Client: My target is an ADP-ribosylation factor from Entamoeba, and my starting design is a 93-residue minibinder.

The target sequence is: MFSLAKEVVSLCKKKPNPSLKIMIVGIDGAGKTHFEEYFGSIIGHIPLQEVYEMTTIGVNTKVIQYGGFELSLWDIGGTASFRNVWKRYLNESNCIIYCIDSSNEQRLNEAYDAFTEFKRSDNKDLPVCFVLTKSDQLHPTVDLSVKSFITTQSCVSSIKYFSIKTAHNEIPQVEDIADWCIQHALF

The starting design is: SLEELKRKARETIALAKKWLEVIKREGEEDYERYKNFVNELEALAETDPLDVARLLIAMGEFLKRKAKSEEAKALLEKVLENAKKVAEEYASQ

Computed backbone of the complex, before any changes:
């Protein structure tokens, strides 16, 4: 109905910044929502607020302007029953951020298994950035476990991990994560 | 005109290729990625010069923050400046 007028307006407007879609996934309790909040605050200059995901349809989306790009952050629910839904967003995504709670050694294998099952559906070989949350409590055993797991992901051509602390004064690491995602999703 | 926009997009890509030569001499670890990206833009310039200009603006903004030398940064500033002119001329036609 209004699609002709919309088409004309589209032809007259400047195109927006290039858009990159970043999935943020991880099992429940992996710190995804807090990471996304800090990401938005530091990268997107969005005021910090308590984030209450009432993701009744399974996805919380945030859009940020950074580095000449529009970054669309897709925070997808991580409960066991919802993990099967992650694969539905792979086709729309340019990069995966996978959060692991580095203070919770008991659930590391669960986090690894969830990632492995999810990544089997990735026909695009998307770049993967592992984000170890709560790294100020990182035990050497957890560090070795994560490095070992990442080594087994040799089929992923673009892979990196970052460790983030719970304190806000680790701002450069969040910018490094954003820059890595842009670098490997675009170039 | 469209042909003028294509010409200016190609000129801006030529500047990006000069930047590629500099970062290659500097030992840039990601040189092949950047070269492939610029080659893709060169092909796109024949059909979508405005899209090329917008991507070169994004590239310039992103990569100038990460430039390791003043020579590389100066070339990225020229790429950015020229790409903005292409986008502005499109809007004025």
């Amino acid at each position: 109905m209004f699609s002709l007028a919309k088409e004309v307006v589209s032809l007259c407007k400047k195109k927006p910044n290039p858009s990159l879609k970043i999935m943020i996934v991880g099992i429940d309790g992996a710190g995804k929502t807090h990471f996304e909040e800090y990401f938005g605050s530091i990268i997107g200059h969005i005021p910090l607020q308590e984030v209450y995901e009432m993701t009744t349809i399974g996805v919380n989306t945030k859009v940020i302007q950074y580095g000449g790009f529009e970054l669309s952050l897709w925070d997808i629910g991580g409960t066991a029953s919802f993990r099967n839904v992650w694969k539905r967003y792979l086709n729309e995504s340019n990069c995966i951020i996978y959060c692991i709670d580095s203070s919770n050694e008991q659930r590391l294998n669960e986090a690894y298994d969830a990632f492995t099952e999810f990544k089997r559906s990735d026909n695009k070989d998307l770049p993967v950035c592992f984000v170890l949350t709560k790294s100020d409590q990182l035990h050497p055993t957890v560090d070795l476990s994560v490095k070992s797991f990442i080594t087994t992901q040799s089929c992923v051509s673009s892979i990196k991990y970052f460790s983030i602390k719970t304190a806000h004064n680790e701002i450069p690491q969040v910018e490094d994560i954003a820059d890595w995602c842009i670098q490997h999703a675009l170039f | 005109s469209l042909e003028e926009l294509k010409r200016k997009a190609r000129e801006t890509i030529a500047l990006a290729k000069k930047w590629l030569e500099v970062i290659k001499r500097e030992g840039e670890e990601d040189y092949e990625r950047y070269k492939n990206f610029v080659n893709e833009l060169e092909a796109l310039a024949e059909t979508d010069p405005l899209d090329v200009a917008r991507l070169l603006i994004a590239m310039g903004e992103f990569l100038k923050r990460k430039a390791k030398s003043e020579e590389a940064k100066a070339l990225l500033e020229k790429v950015l400046e020229n790409a903005k002119k292409v986008a502005e001329e499109y809007a004025s036609q």

How does it sit on the target?

Consultant: Every structure and outcome here is a computed prediction, with no laboratory measurement behind it. The binder presents its second and third helices. From helix 2, Arg33, Tyr34 and Phe37 gather around the target's last residue, Phe187. Arg33 also hydrogen-bonds to target Ser158, and Tyr34 to target Gln183.

From helix 3, Arg54, Leu55 and Ala58 lie along the target loop running from Lys15 to Pro18. Binder Phe62 rests among target Phe69, Asp179, Ile182 and Phe187, while binder Arg65 and Lys66 form salt bridges with that same Asp179.

Client: What does p.Phe62Gly do, in helix 3?

Consultant: The predicted effect is negative, so the start remains our working design. Glycine has no side chain to replace the ring that lies against target Phe69, Ile182 and Phe187, and the mutant cannot be placed reliably on the target. It probably leaves a hydrophobic patch uncovered, and may loosen the helix too.

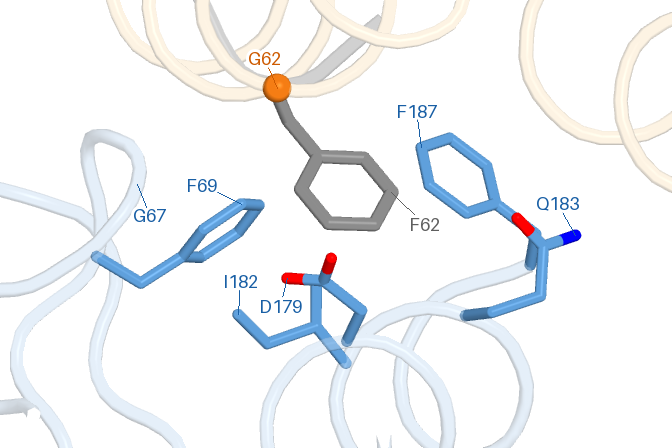
The p.Phe62Gly site near target Phe69, Ile182 and Phe187, with the old side chain in gray, the new residue in orange and target residues in blue. Only one of the repeated predictions is pictured each time, with dashes for its possible hydrogen bonds; the description keeps to bonds found in a majority of the models.

Client: And p.Asp30Asn, in a binder loop?

Consultant: The modelled interaction gets stronger, and this mutant becomes the working design. Both side chains only graze target Gln183. Elsewhere, binder Glu40 gains contact with target Ala5, binder Asp48 forms a salt bridge with target Lys13, and binder Phe62 reaches Gln183. Removing a negative charge may let the binder settle differently, though the local contact does not explain the gain.

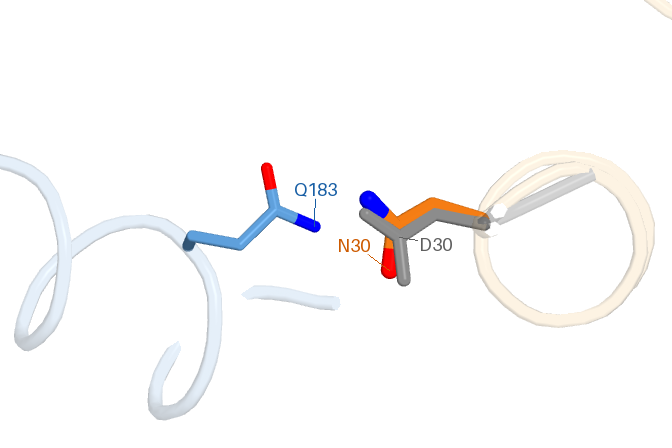
The p.Asp30Asn replacement beside target Gln183.

Client: How does p.Met59Glu fare, in helix 3?

Consultant: It is predicted to be strongly deleterious, so methionine stays. Met59 lies against target Phe187, whereas the mutant has no dependable bound arrangement. A likely reason is the cost of taking a charged carboxylate out of water and putting it against a hydrophobic ring.

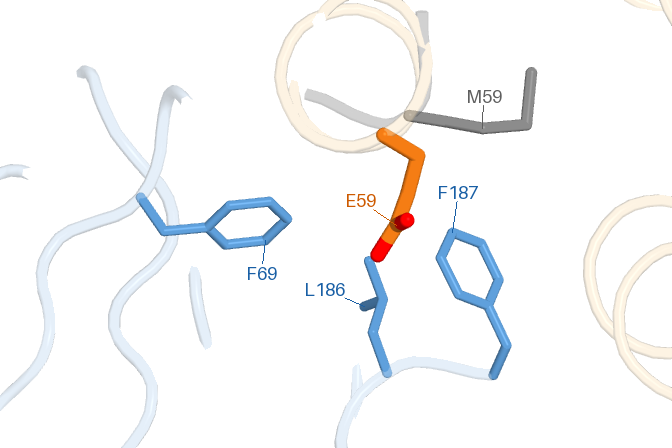
The p.Met59Glu replacement with target Phe69, Leu186 and Phe187.

Client: What about p.Phe37Trp, in helix 2?

Consultant: The modelled interaction gets weaker, and we keep phenylalanine. Its ring nestles against target Leu186 and Phe187, but with tryptophan the binder's placement becomes uncertain. Both are aromatic, so I suspect the larger ring system does not fit the available space.

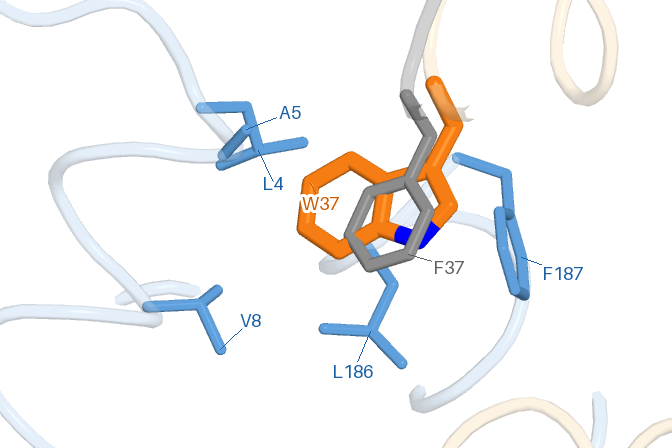
Target Leu4, Val8, Leu186 and Phe187 around p.Phe37Trp.

Client: What happens with p.Leu55Ile, in helix 3?

Consultant: Its predicted effect is negative, leaving the working design unchanged. In that design Leu55 touches target Val8 and Val9, while the mutant yields no trustworthy pose. Isoleucine is the same size but branches closer to the backbone, which suggests that shape matters here as well as hydrophobicity.

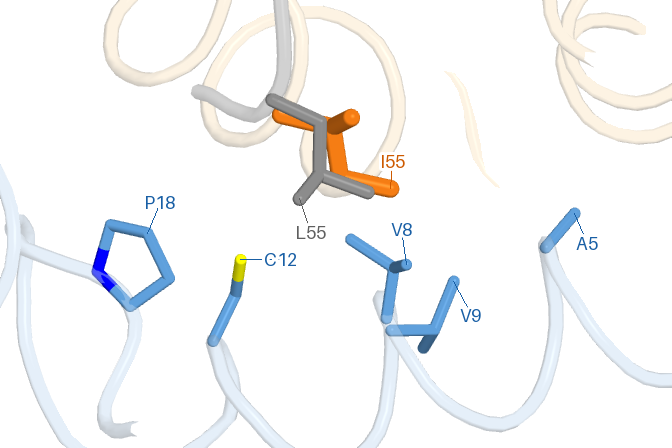
The p.Leu55Ile replacement near target Val8, Val9, Cys12 and Pro18.

Client: And p.Ser92Gly, near the binder's C-terminus?

Consultant: That is predicted to be neutral, and it is not carried forward. Neither residue makes a lasting contact with the target. Hydrogen bonds appear from binder Glu40 to target Ser3 and from binder Arg65 to target Tyr66, while binder Lys66 loses its salt bridge to target Asp179. These shifts may simply offset one another.

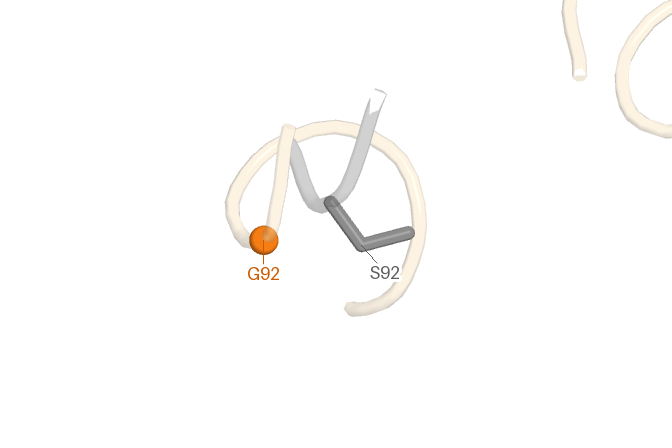
The p.Ser92Gly site, with no target residue close enough to draw.

Client: What does p.Glu40Lys do, in helix 2?

Consultant: It weakens the modelled interaction, so glutamate stays. Glu40 touches target Ala5 and hydrogen-bonds to its backbone; with lysine, no clear binding position emerges. A carboxylate can accept a hydrogen bond from a backbone amide and lysine's side chain cannot, which may contribute.

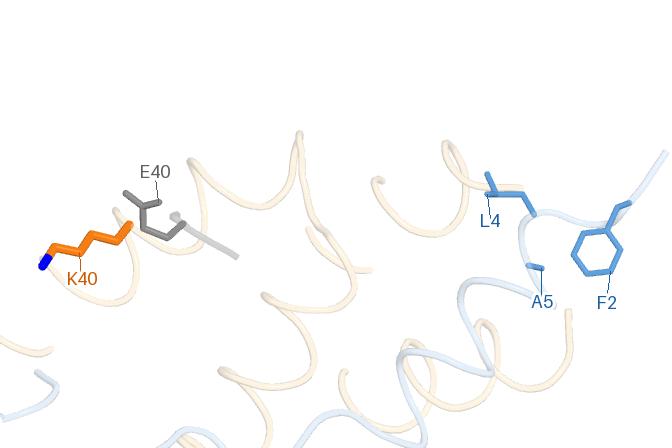
The p.Glu40Lys replacement beside target Phe2, Leu4 and Ala5.

Client: And p.Arg33Phe, on the same helix?

Consultant: The predicted effect is strongly negative, and arginine is retained. Arg33 lies against target Phe187 and hydrogen-bonds both to its backbone and to target Ser158. The mutant cannot be positioned with confidence. Phenylalanine could offer packing but neither hydrogen bond, so the polar end of arginine seems important.

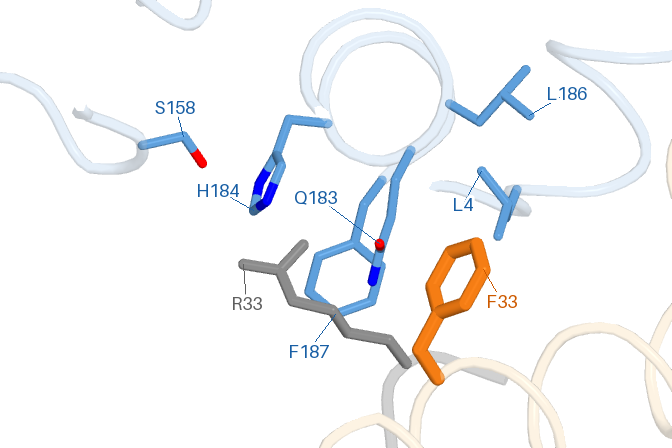
Target Ser158, Gln183, His184 and Phe187 around p.Arg33Phe.

Client: How about p.Arg65Ile, in helix 3?

Consultant: This replacement is predicted to be deleterious and is set aside. Arginine's salt bridge to target Asp179 disappears, and isoleucine finds no consistent partner. Binder Asn30 gains packing against target Gln183 while binder Phe62 loses it. The missing charge pair is the simplest explanation.

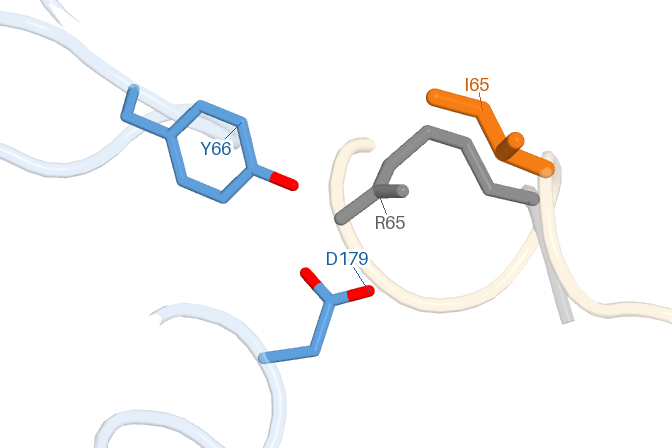
The p.Arg65Ile replacement with target Tyr66 and Asp179.

Client: What comes of p.Ile57Lys, also in helix 3?

Consultant: The modelled interaction gets much stronger, so Lys57 joins Asn30 in the working design. Isoleucine has no persistent target contact, while lysine brushes target Pro16 and Asn17. Binder Leu55 gains contact with target Cys12, and binder Glu61 with target Gly68, although binder Arg33 loses its bond to target Ser158 and binder Asp48 its bridge to target Lys13.

A long, flexible side chain with a polar tip plausibly suits the edge of this loop. Still, so light a touch hardly explains so large a gain, and the wider adjustment may matter too.

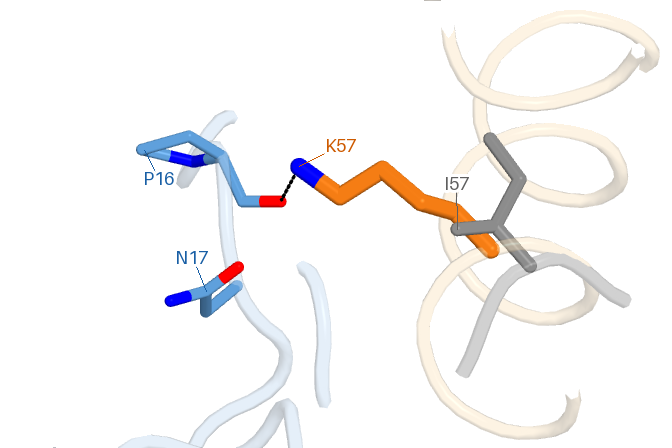
The p.Ile57Lys replacement beside target Pro16 and Asn17.

Client: Back in helix 2, what does p.Glu40Leu do?

Consultant: It is predicted to be strongly deleterious, so Glu40 stays. Glutamate now rests against target Leu4, whereas leucine meets target Ala5. Binder Asn30 and Arg33 gain contacts, but binder Phe37, Leu44 and Asp51 lose theirs with target Leu186, Ala5 and Cys12, respectively. Since lysine also fares poorly, the position seems to prefer an acidic side chain, even when the backbone hydrogen bond is absent.

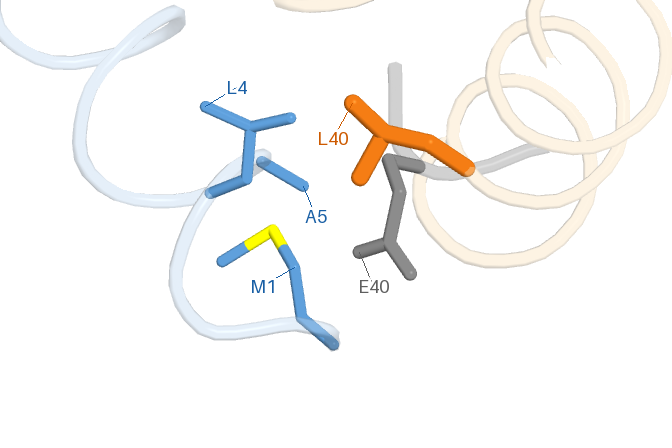
Target Met1, Leu4 and Ala5 near p.Glu40Leu.

Client: And p.Ala58Met, in helix 3?

Consultant: The modelled interaction becomes much weaker, and we keep alanine. Its methyl group sits against target Pro18 and Phe69. Methionine keeps those partners and also reaches target Val8 and Leu186. However, among other shifts, binder Phe37 loses target Leu186, binder Leu44 loses target Val9, and binder Asp51 loses target Cys12. The longer side chain may act as a wedge, gaining contacts at the expense of the surrounding interface.

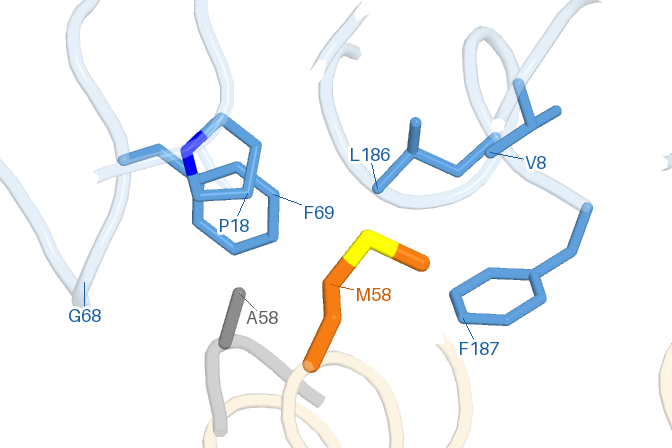
The p.Ala58Met replacement among target Val8, Pro18, Phe69 and Leu186.

Client: What about p.Leu80Lys, in helix 4?

Consultant: The predicted effect is positive, and Lys80 enters the working design. Neither leucine nor lysine steadily engages the target, so the contacts do not explain this result. An indirect effect on the binder's helical bundle is possible, but that is conjecture.

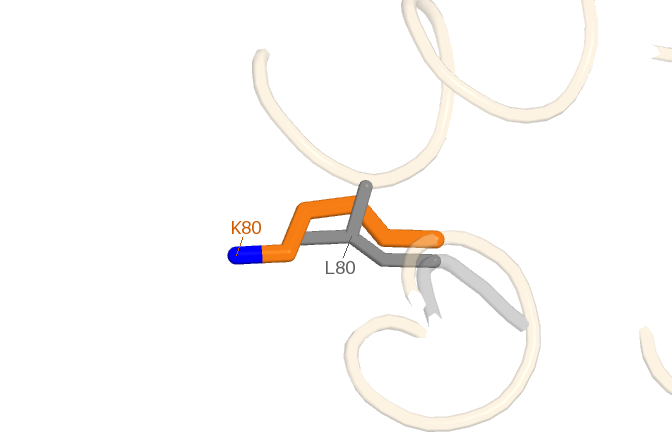
The p.Leu80Lys site, with no target residue near enough to show.

Client: How does p.Ala58Gln fare, in helix 3?

Consultant: Its predicted effect is strongly negative, so Ala58 remains. Glutamine keeps contact with target Pro18 and hydrogen-bonds to the backbone of target Gly68, but gives up target Phe69. Despite gains at binder Arg33 and Glu40, binder Arg54, Leu55 and Lys57 lose their contacts with target Pro16, Pro18 and Asn17, respectively. With a hydrophobic and a polar replacement both faring badly, size is the likely constraint.

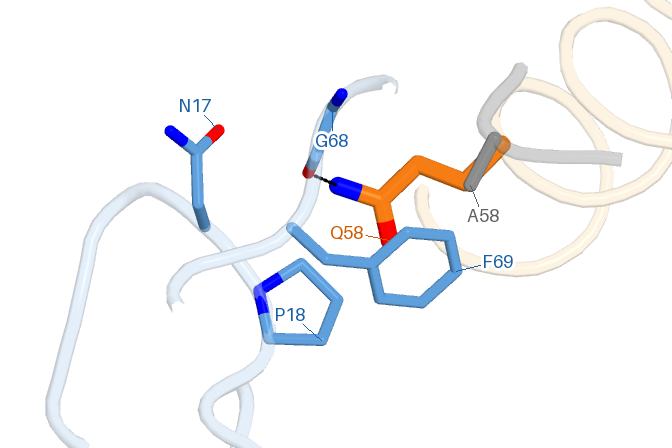
The p.Ala58Gln replacement with target Asn17, Pro18, Gly68 and Phe69.

Client: And p.Arg54Val, one helical turn earlier?

Consultant: The modelled interaction is about the same, and the working design keeps arginine. Arg54 leans on target Pro16, while valine touches target Cys12 instead. Binder Lys57 gains a hydrogen bond to the backbone of Pro16, and binder Glu61 loses contact with target Gly67. This looks like an even trade, suggesting that a positive charge is dispensable here.

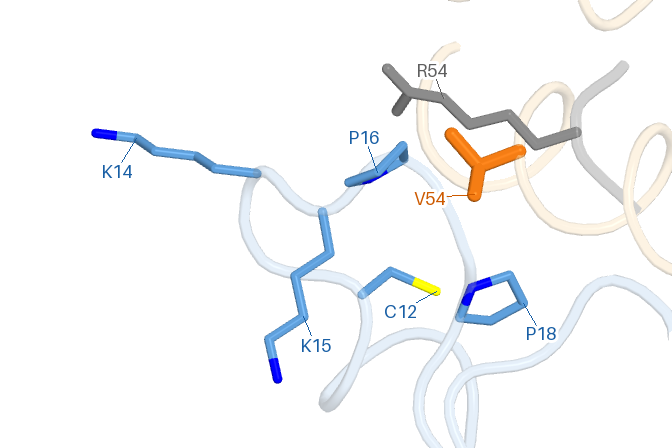
Target Cys12, Lys15, Pro16 and Pro18 around p.Arg54Val.

Client: What does p.Lys57His do, on that helix?

Consultant: It is predicted to be deleterious, so lysine stays. In the working design, Lys57 now hydrogen-bonds to target Asn17. Histidine holds no stable target contact, and binder Glu61 loses target Gly67. Like the original isoleucine, histidine is shorter than lysine and probably cannot reach the loop as well.

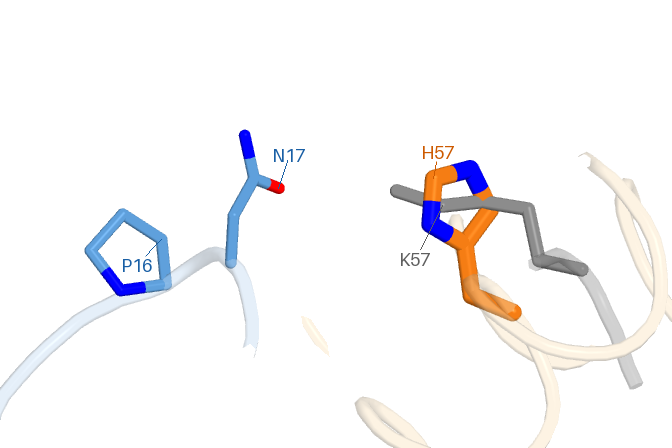
The p.Lys57His replacement near target Pro16 and Asn17.

Client: Which design comes out best overall?

Consultant: The one carrying p.Asp30Asn, p.Ile57Lys and p.Leu80Lys. Its modelled interaction is much stronger than the starting design's, and its interface is predicted with confidence.

Its sequence is: SLEELKRKARETIALAKKWLEVIKREGEENYERYKNFVNELEALAETDPLDVARLLKAMGEFLKRKAKSEEAKALLEKVKENAKKVAEEYASQ

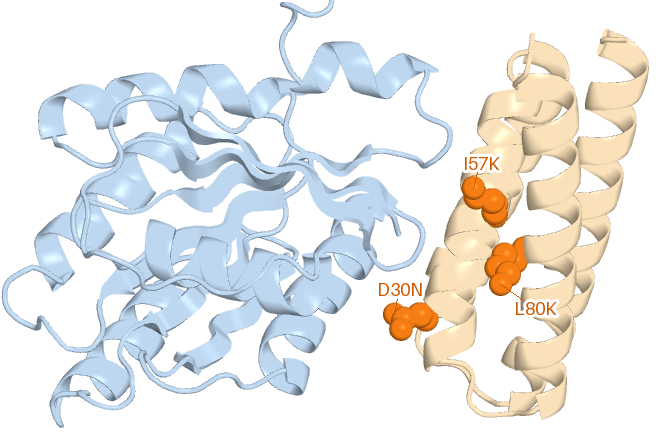
The whole final complex, with the target in pale blue, the binder in pale orange and the side chains that differ from the start as orange spheres.

Client: So what does this target want from a binder?

Consultant: The predictions favor a closely fitted hydrophobic center, with binder Phe37, Met59 and Phe62 covering the patch formed by target Phe69, Ile182, Leu186 and Phe187. Beside target Pro18, they favor leucine at binder position 55 and a small alanine at 58.

Around that center, they favor polar binder side chains with enough reach: Arg33 at target Phe187, Arg65 paired with target Asp179, Lys57 toward target Asn17, and Glu40 near the target's N-terminus. Binder Asn30 and Lys80 are preferred for less clear reasons, while positions 54 and 92 each tolerate the one replacement tried. Binder Tyr34, Glu61, Leu63 and Lys66 also make contacts, but no mutant tests them.

The changes to avoid, by these predictions, are stripping out or charging the hydrophobic center, enlarging binder positions 37 or 58, moving the branch point at 55, and trading the surrounding charged contacts at 33, 40 and 65 for hydrophobic ones.